Student: The target is Phage-Barnase-EndoU-ColicinE5/D-RelE like nuclease 3 domain-containing protein, or possibly one domain of it.

Target sequence: MLMRPKRIISHEFESIFNGNIILDYDIEQKLNNKHKVYKEDLLDVISDPYLIVMRATQKSPINTSRITSSGIVYEILCESESNRVMFVVGRLFKDGNLFIITAYWANNSLAAFYYQESEALRNE

Starting minibinder: MEINEIIELMYEEYEELKSEDFDEAFVALRWILVFLIRNNPKFSEEDIEELDNLLDDDDEDEDSEEFFSKMQKMLDKFLKILKQ

Predicted structure:
């Protein structure tokens, strides 16, 4: 019997997300140049049926949205078809569009988290 | 991979990040704390509530480094509990 708190809220995210991402030009250039993350990578990983999602904290140095806030910011772990895990930060609007704030390929610890948490879903 | 092996990997990588990339270290530490609480039965409901109170704190005057320091103290506490 597991009584652990539910800070992983993938179903909340999935109930709103419509599959569409918004990637502004300046953000796209930063991701390409600094993180080697390209739009096709984002489209690949965001189609992962086993997204692992937490709400972002405003205390995070990464979560500094400069956009008028009409949505919730989420931190997302997702896997590409080539088995690389990506960490994505985005603002999910009520219409279901996900505005990309930043993304980078996950370090080993976040990747391990992703596989541990997603394993139960994969084995249904 | 065993849970303890994952914890060791996460901790080693977090320690490397602390000196190289504060932003990534901050993210890693928060996810480590959540991972520990979700995956180890040694943590009581009080421990879980303590982490939840920390992570949900809305103190507008607290900056990222102050919050990071609080998370580091929580990690130290959790690691001691795991050694019991």

Tutor: Every structure and binding outcome we discuss is a computed prediction, not a measurement.

Student: Is the design with E24K and W31F predicted to be affinity-enhancing, affinity-reducing or affinity-neutral?

Tutor: Affinity-enhancing in the prediction, so it becomes the current lead. In the binder's second helix, Phe31 fills much the same hydrophobic patch as tryptophan: the target's Met54, Leu77, Phe87, Leu110 and Phe113. It gives up contact with target Ile52 and Glu75, including a hydrogen bond to the latter. Lys24 lies against target Tyr104, as glutamate did. The smaller ring may fit more comfortably, but either replacement could be responsible.

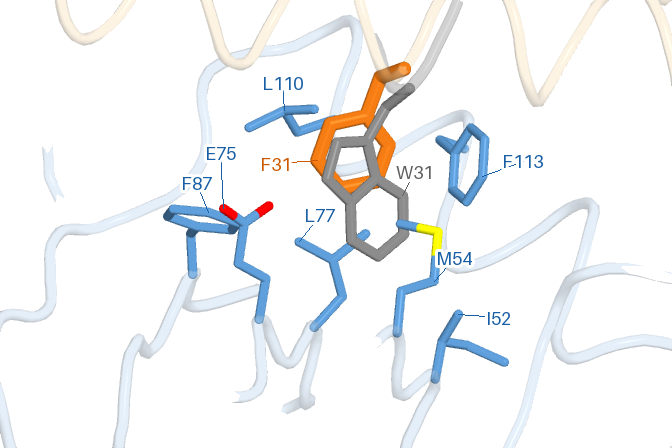
W31F among target Met54, Leu77, Phe87, Leu110 and Phe113, with the old side chain gray, the new one orange and target residues blue. In every panel, a dashed line is a polar contact in that particular model; the description keeps to bonds found in a majority of the models.

Student: How does F67T fare against the current lead?

Tutor: It is predicted to fare better and is carried forward. In the fourth helix, phenylalanine touches target Thr57 and Lys59, while threonine keeps only Lys59. Binder Leu55 gains a backbone hydrogen bond with target Gln58, so removing the bulky ring may let this target loop settle closer.

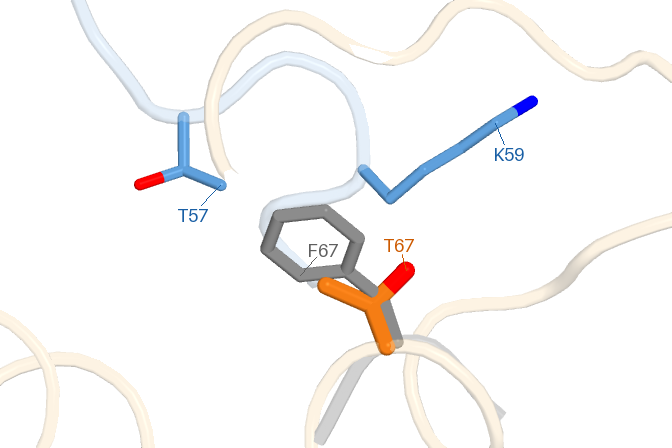
F67T beside target Thr57 and Lys59.

Student: Do I48V and S64A together give better affinity?

Tutor: No, predicted affinity is about equal, and the lead stays. In the third helix, Val48 touches target Pro5 where isoleucine touches Lys6. In the fourth, Ala64 still rests on target Pro61 but lacks serine's hydrogen bond to the backbone of Lys59. That bond seems dispensable, at least in this pairing.

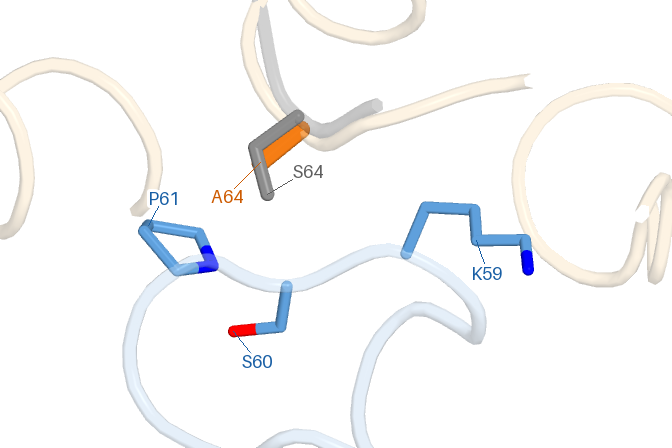
S64A near target Lys59, Ser60 and Pro61.

Student: What does D56H do to recognition of the target?

Tutor: Predicted recognition suffers. Asp56, in the third helix, forms a salt bridge with target Arg7, whereas the largely uncharged histidine only grazes target Arg55, Ala56 and Gln58. Binder Val34 and Leu55 also lose contact with Arg7, suggesting that the acid helps hold that arginine in place.

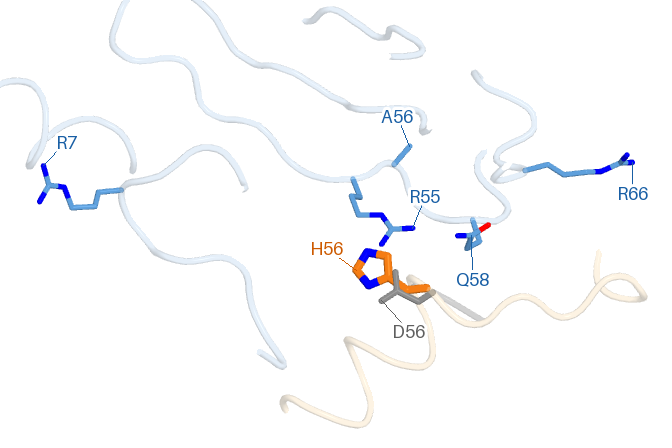
D56H with target Arg7, Arg55, Ala56 and Gln58.

Student: How would you categorise F35L?

Tutor: As affinity-reducing, by prediction. Phe35, in the second helix, spans Phe113 and Gln116 on a target helix, and leucine reaches only Phe113. Binder Ile6 and Met10 pick up contact with Phe113, but that apparently cannot make up for the broad aromatic face.

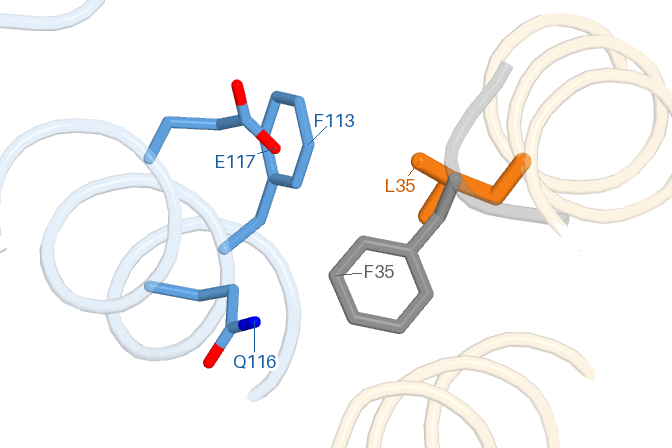
F35L against target Phe113, Gln116 and Glu117.

Student: How does the design with V34L and R38E compare?

Tutor: It fares far worse in the model, and the binder shifts position. Both sites are in the second helix. Arg38 forms a salt bridge with target Glu117, lies against Pro5 and Ile8, and hydrogen-bonds to the backbone of Lys6. Glutamate pairs with target Arg4 instead but puts negative charge near Glu117. Leu34 keeps valine's contacts with target Arg7 and Phe113 and loses Met54. Repulsion is a plausible cause, though the leucine may contribute.

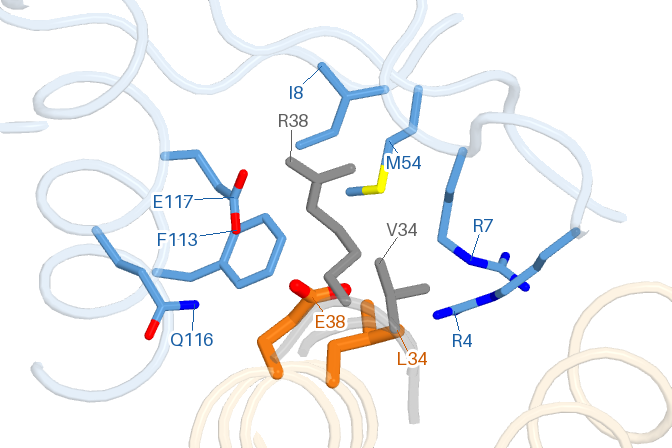
V34L and R38E with target Arg4, Arg7, Met54, Phe113 and Glu117.

Student: Would F31L with E62R give better affinity than the current lead?

Tutor: No, far poorer predicted affinity, again with a shifted pose. Leu31 leaves the hydrophobic patch that phenylalanine fills and ends up by target Tyr104, Ala106 and Asn107. In a binder loop, Glu62 makes a backbone hydrogen bond to target Lys59, while arginine finds no lasting partner. Losing the aromatic anchor could explain this, but so might a positive charge near that lysine.

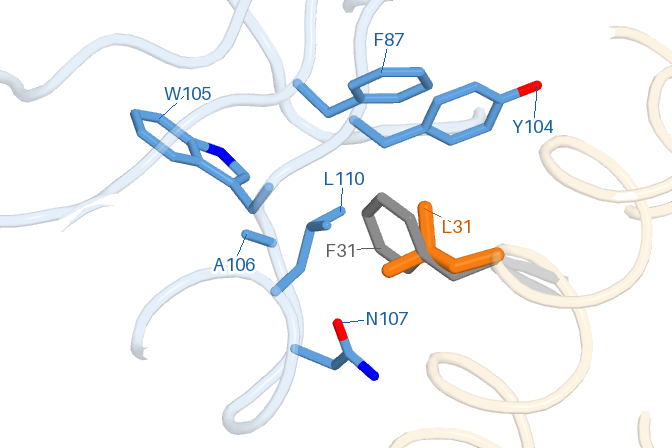
F31L near target Phe87, Tyr104, Ala106 and Asn107, with the old binder overlaid on the new pose.

Student: Help me understand how S64L affects recognition.

Tutor: Recognition is expected to suffer greatly. Leucine lies along target Lys59, Ser60 and Pro61, without serine's hydrogen bond. Meanwhile binder Phe22, Asp23 and Thr67 lose their contacts with the same target loop. Since alanine also lacks the bond and is tolerated alongside I48V, bulk is the likelier problem.

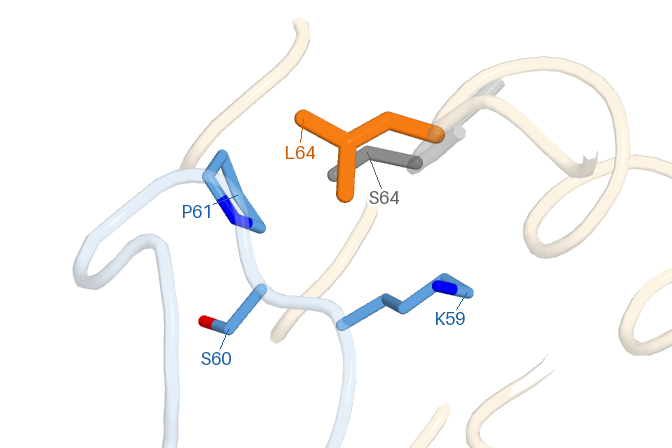
S64L beside target Lys59, Ser60 and Pro61.

Student: Which category does D52G fall into?

Tutor: It is predicted to be affinity-neutral, so the lead is unchanged. Asp52, in the third helix, forms a salt bridge with target Arg7, and glycine makes no stable contact. Binder Asp56 still pairs with that arginine and seems to be the more important partner.

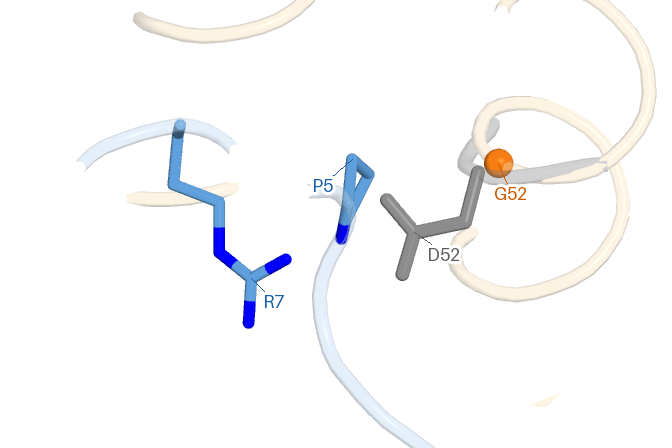
D52G near target Pro5 and Arg7.

Student: How does I48L fare against the lead?

Tutor: Far worse, according to the prediction. Leucine touches target Pro5 instead of Lys6, and binder Leu55 loses both its contact with target Arg7 and its backbone bond with Gln58. Valine makes the same switch to Pro5 without evident harm, so the switch itself explains little. Branching close to the backbone, which isoleucine and valine share, may help seat the third helix.

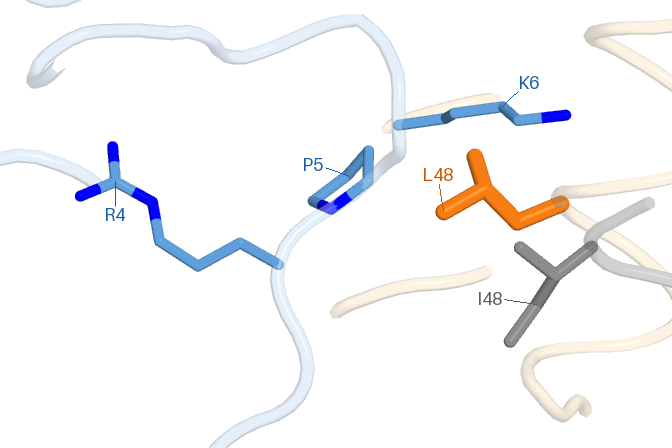
I48L beside target Arg4, Pro5 and Lys6.

Student: Does combining I32L and I37A raise affinity?

Tutor: No, computed affinity is poorer. Neither of these second-helix isoleucines consistently touches the target in the current lead, and nor does Leu32. Ala37 gains a backbone hydrogen bond to target Arg4, while binder Val34 loses Arg7 and Glu62 loses its bond to Lys59. These contacts give no clear explanation; the binder's internal packing may be disturbed.

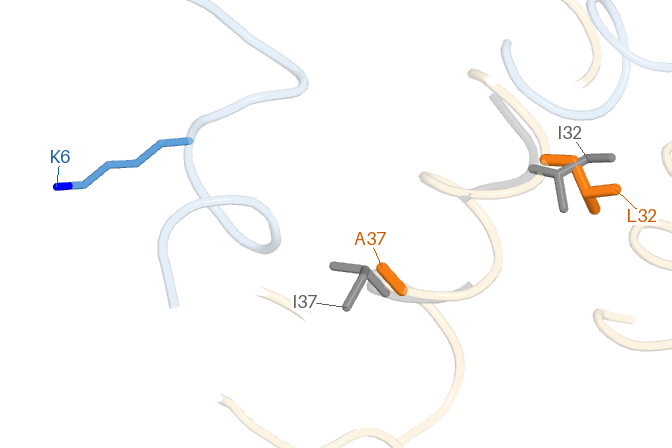
I32L and I37A with target Lys6.

Student: I wonder what E13S does to recognition.

Tutor: It suffers badly in the model. From the first helix, Glu13 hydrogen-bonds to target Asn107 and Ser109, including the backbone of Ser109. Serine hardly reaches either. A long, negatively charged acceptor probably suits this spot because it lies at the start of a target helix, where backbone NH groups are exposed.

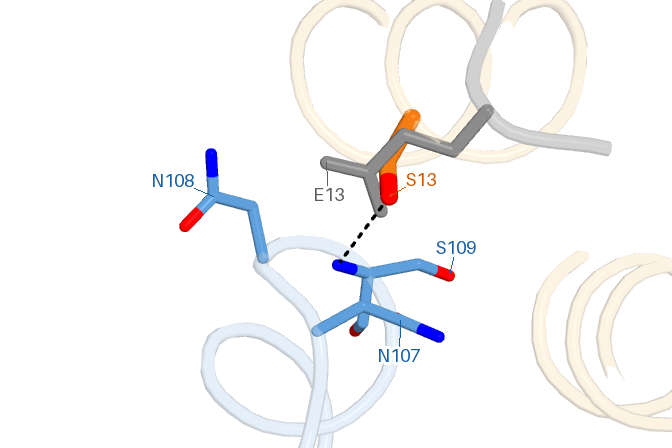
E13S facing target Asn107, Asn108 and Ser109.

Student: How would you classify I48A together with E62W?

Tutor: Strongly affinity-reducing, as modelled, with the binder displaced. Ala48 loses isoleucine's contact with target Lys6 and finds no substitute. Trp62 gives up the backbone bond to target Lys59 and lies against Val89 and Thr102. Binder Ile6 and Phe22 also come away from their partners. Either the missing bulk at 48 or the large ring at 62 could drive this.

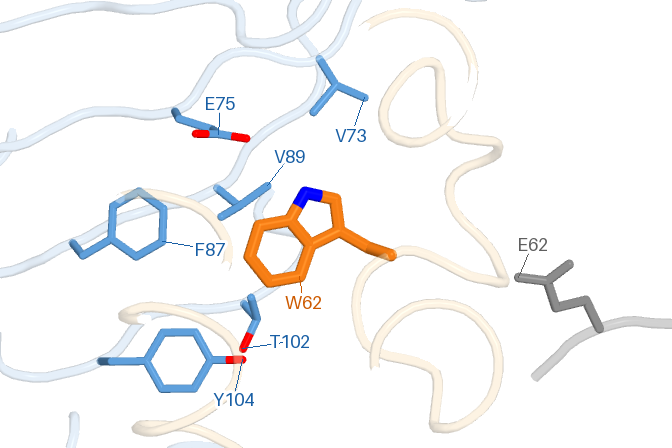
E62W near target Val89 and Thr102, with the old binder overlaid on the new pose.

Student: Briefly, how does I6V compare with the current lead?

Tutor: It is predicted to fare worse. Ile6, in the first helix, rests on target Ala112 and Gln116, but valine, one carbon shorter, keeps only Ala112. Binder Val34 and Asp52 also lose contact with target Arg7. The extra reach appears to matter.

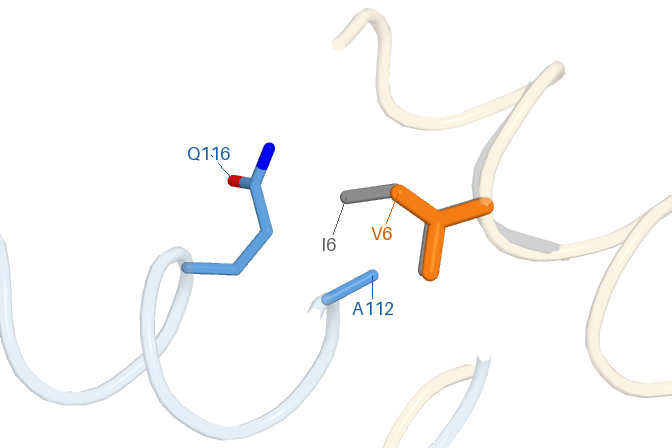
I6V against target Ala112 and Gln116.

Student: Is affinity better with D23E and R38D?

Tutor: No, it is predicted to be far poorer. In the second helix, Glu23 touches target Pro61 and Ile62 just as aspartate does. Asp38 keeps contact with target Pro5, but arginine's salt bridge to Glu117 gives way to two negative charges close together. Both designs with an acid at 38 do badly, which points to that position, although neither changes it alone.

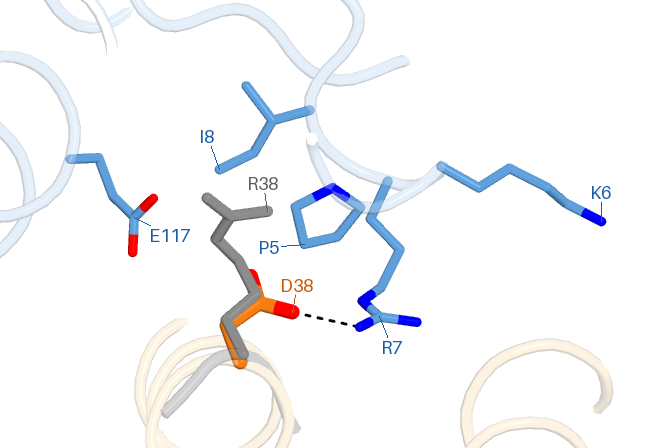
R38D with target Pro5, Lys6, Ile8 and Glu117.

Student: What is the effect of M1F with I6R on recognition?

Tutor: Predicted recognition suffers severely, and the binder cannot be placed reliably, so there are no new contacts to interpret. In the current lead, the terminal Met1 only brushes target Ala112, while Ile6 sits against Ala112 and Gln116. A long, charged arginine may be ill suited to that close contact, but the replacements cannot be separated.

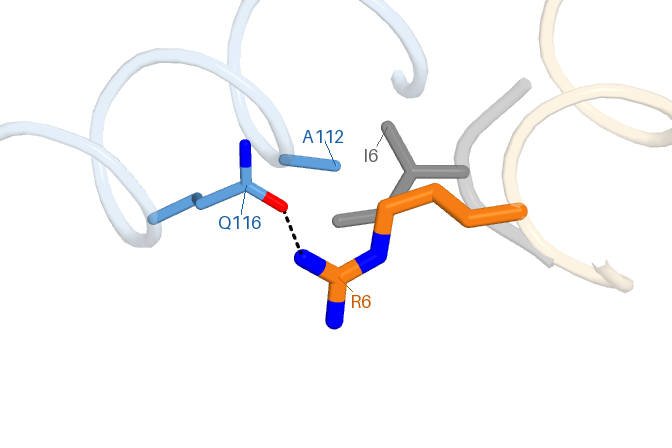
I6R with target Ala112 and Gln116.

Student: Is F22Y with D57N enhancing, reducing or neutral?

Tutor: Affinity-neutral in the prediction, and the lead stands. In the second helix, tyrosine lies on target Pro61 as phenylalanine does, and either ring offers proline a flat face. Loop residue 57 only skims target Gln58 and Lys59, whether aspartate or asparagine, so its charge seems to count for little.

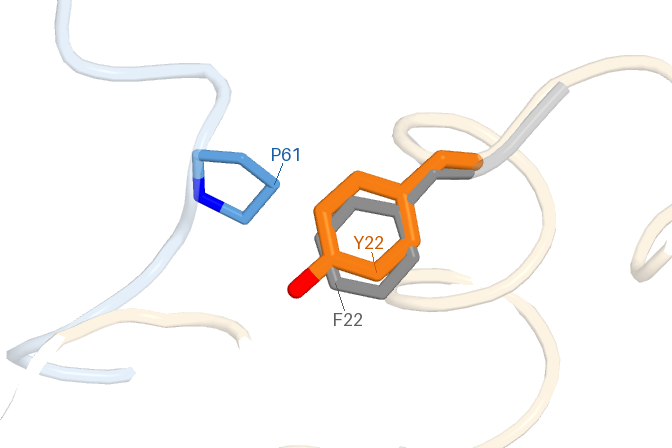
F22Y against target Pro61.

Student: How does D23E with A28Q fare against the current lead?

Tutor: It is predicted to fare better and takes the lead. Glu23 again keeps the contacts with target Pro61 and Ile62. Ala28, in the second helix, has no regular target partner, but glutamine reaches across to hydrogen-bond with Asn107 and Ser109. Binder Glu13 loses some packing against Ser109 while adding a bond to the backbone of target Asn108. The richer polar network is the likely benefit, though A28Q is never tested alone.

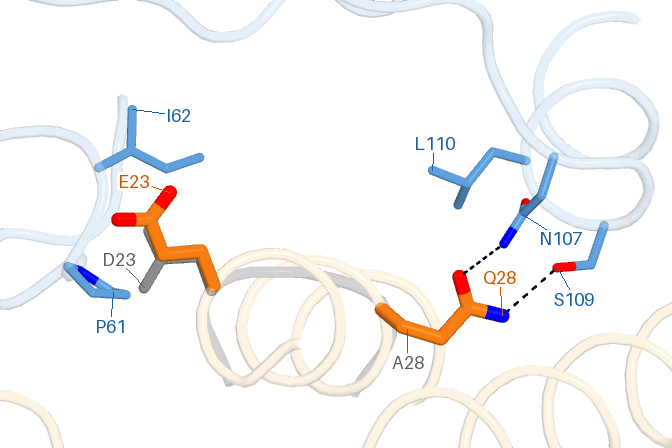
D23E and A28Q with target Pro61, Ile62, Asn107 and Ser109.

Student: Which design is best overall?

Tutor: That last one, which carries D23E, E24K, A28Q, W31F and F67T. It is predicted to bind far better than the starting design, with a confidently modelled interface.

Final sequence: MEINEIIELMYEEYEELKSEDFEKAFVQLRFILVFLIRNNPKFSEEDIEELDNLLDDDDEDEDSEETFSKMQKMLDKFLKILKQ

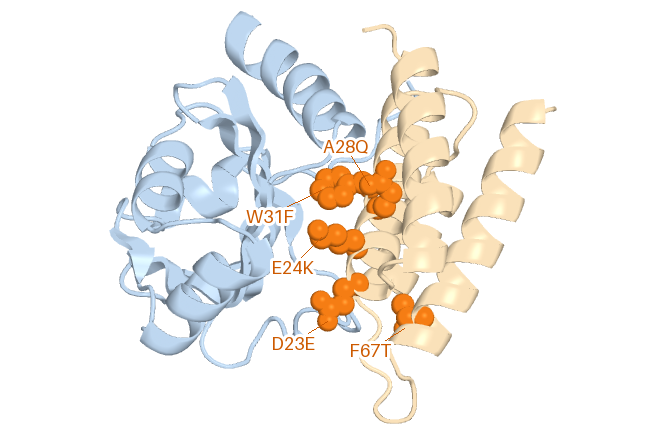
The final complex, with the target pale blue, the binder pale orange and side chains that differ from the start as orange spheres.

Student: So what does this target want from a binder?

Tutor: The predictions favor an aromatic center on the binder's second helix, with Phe31 in the target's hydrophobic patch and Phe35 across Phe113 and Gln116. Around it, they favor Ile6 against target Ala112 and Gln116, and long polar side chains, Glu13 and probably Gln28, bonding to target Asn107 and Ser109. Charges are best matched, with binder Arg38 facing Glu117 and binder Asp56 facing Arg7, while Asp52 looks optional.

Along the target loop from Thr57 to Ile62, the favored binder residues are phenylalanine or tyrosine at 22, serine or alanine at 64, and threonine over phenylalanine at 67. Position 48 appears to need isoleucine or valine.

The predictions argue against shortening the side chains at 6, 13 or 35, removing the acid at 56, or putting leucine at 48 or 64. With less certainty, because these come from paired replacements, they also disfavor an acid at 38, leucine at 31, arginine at 6, and arginine or tryptophan at 62.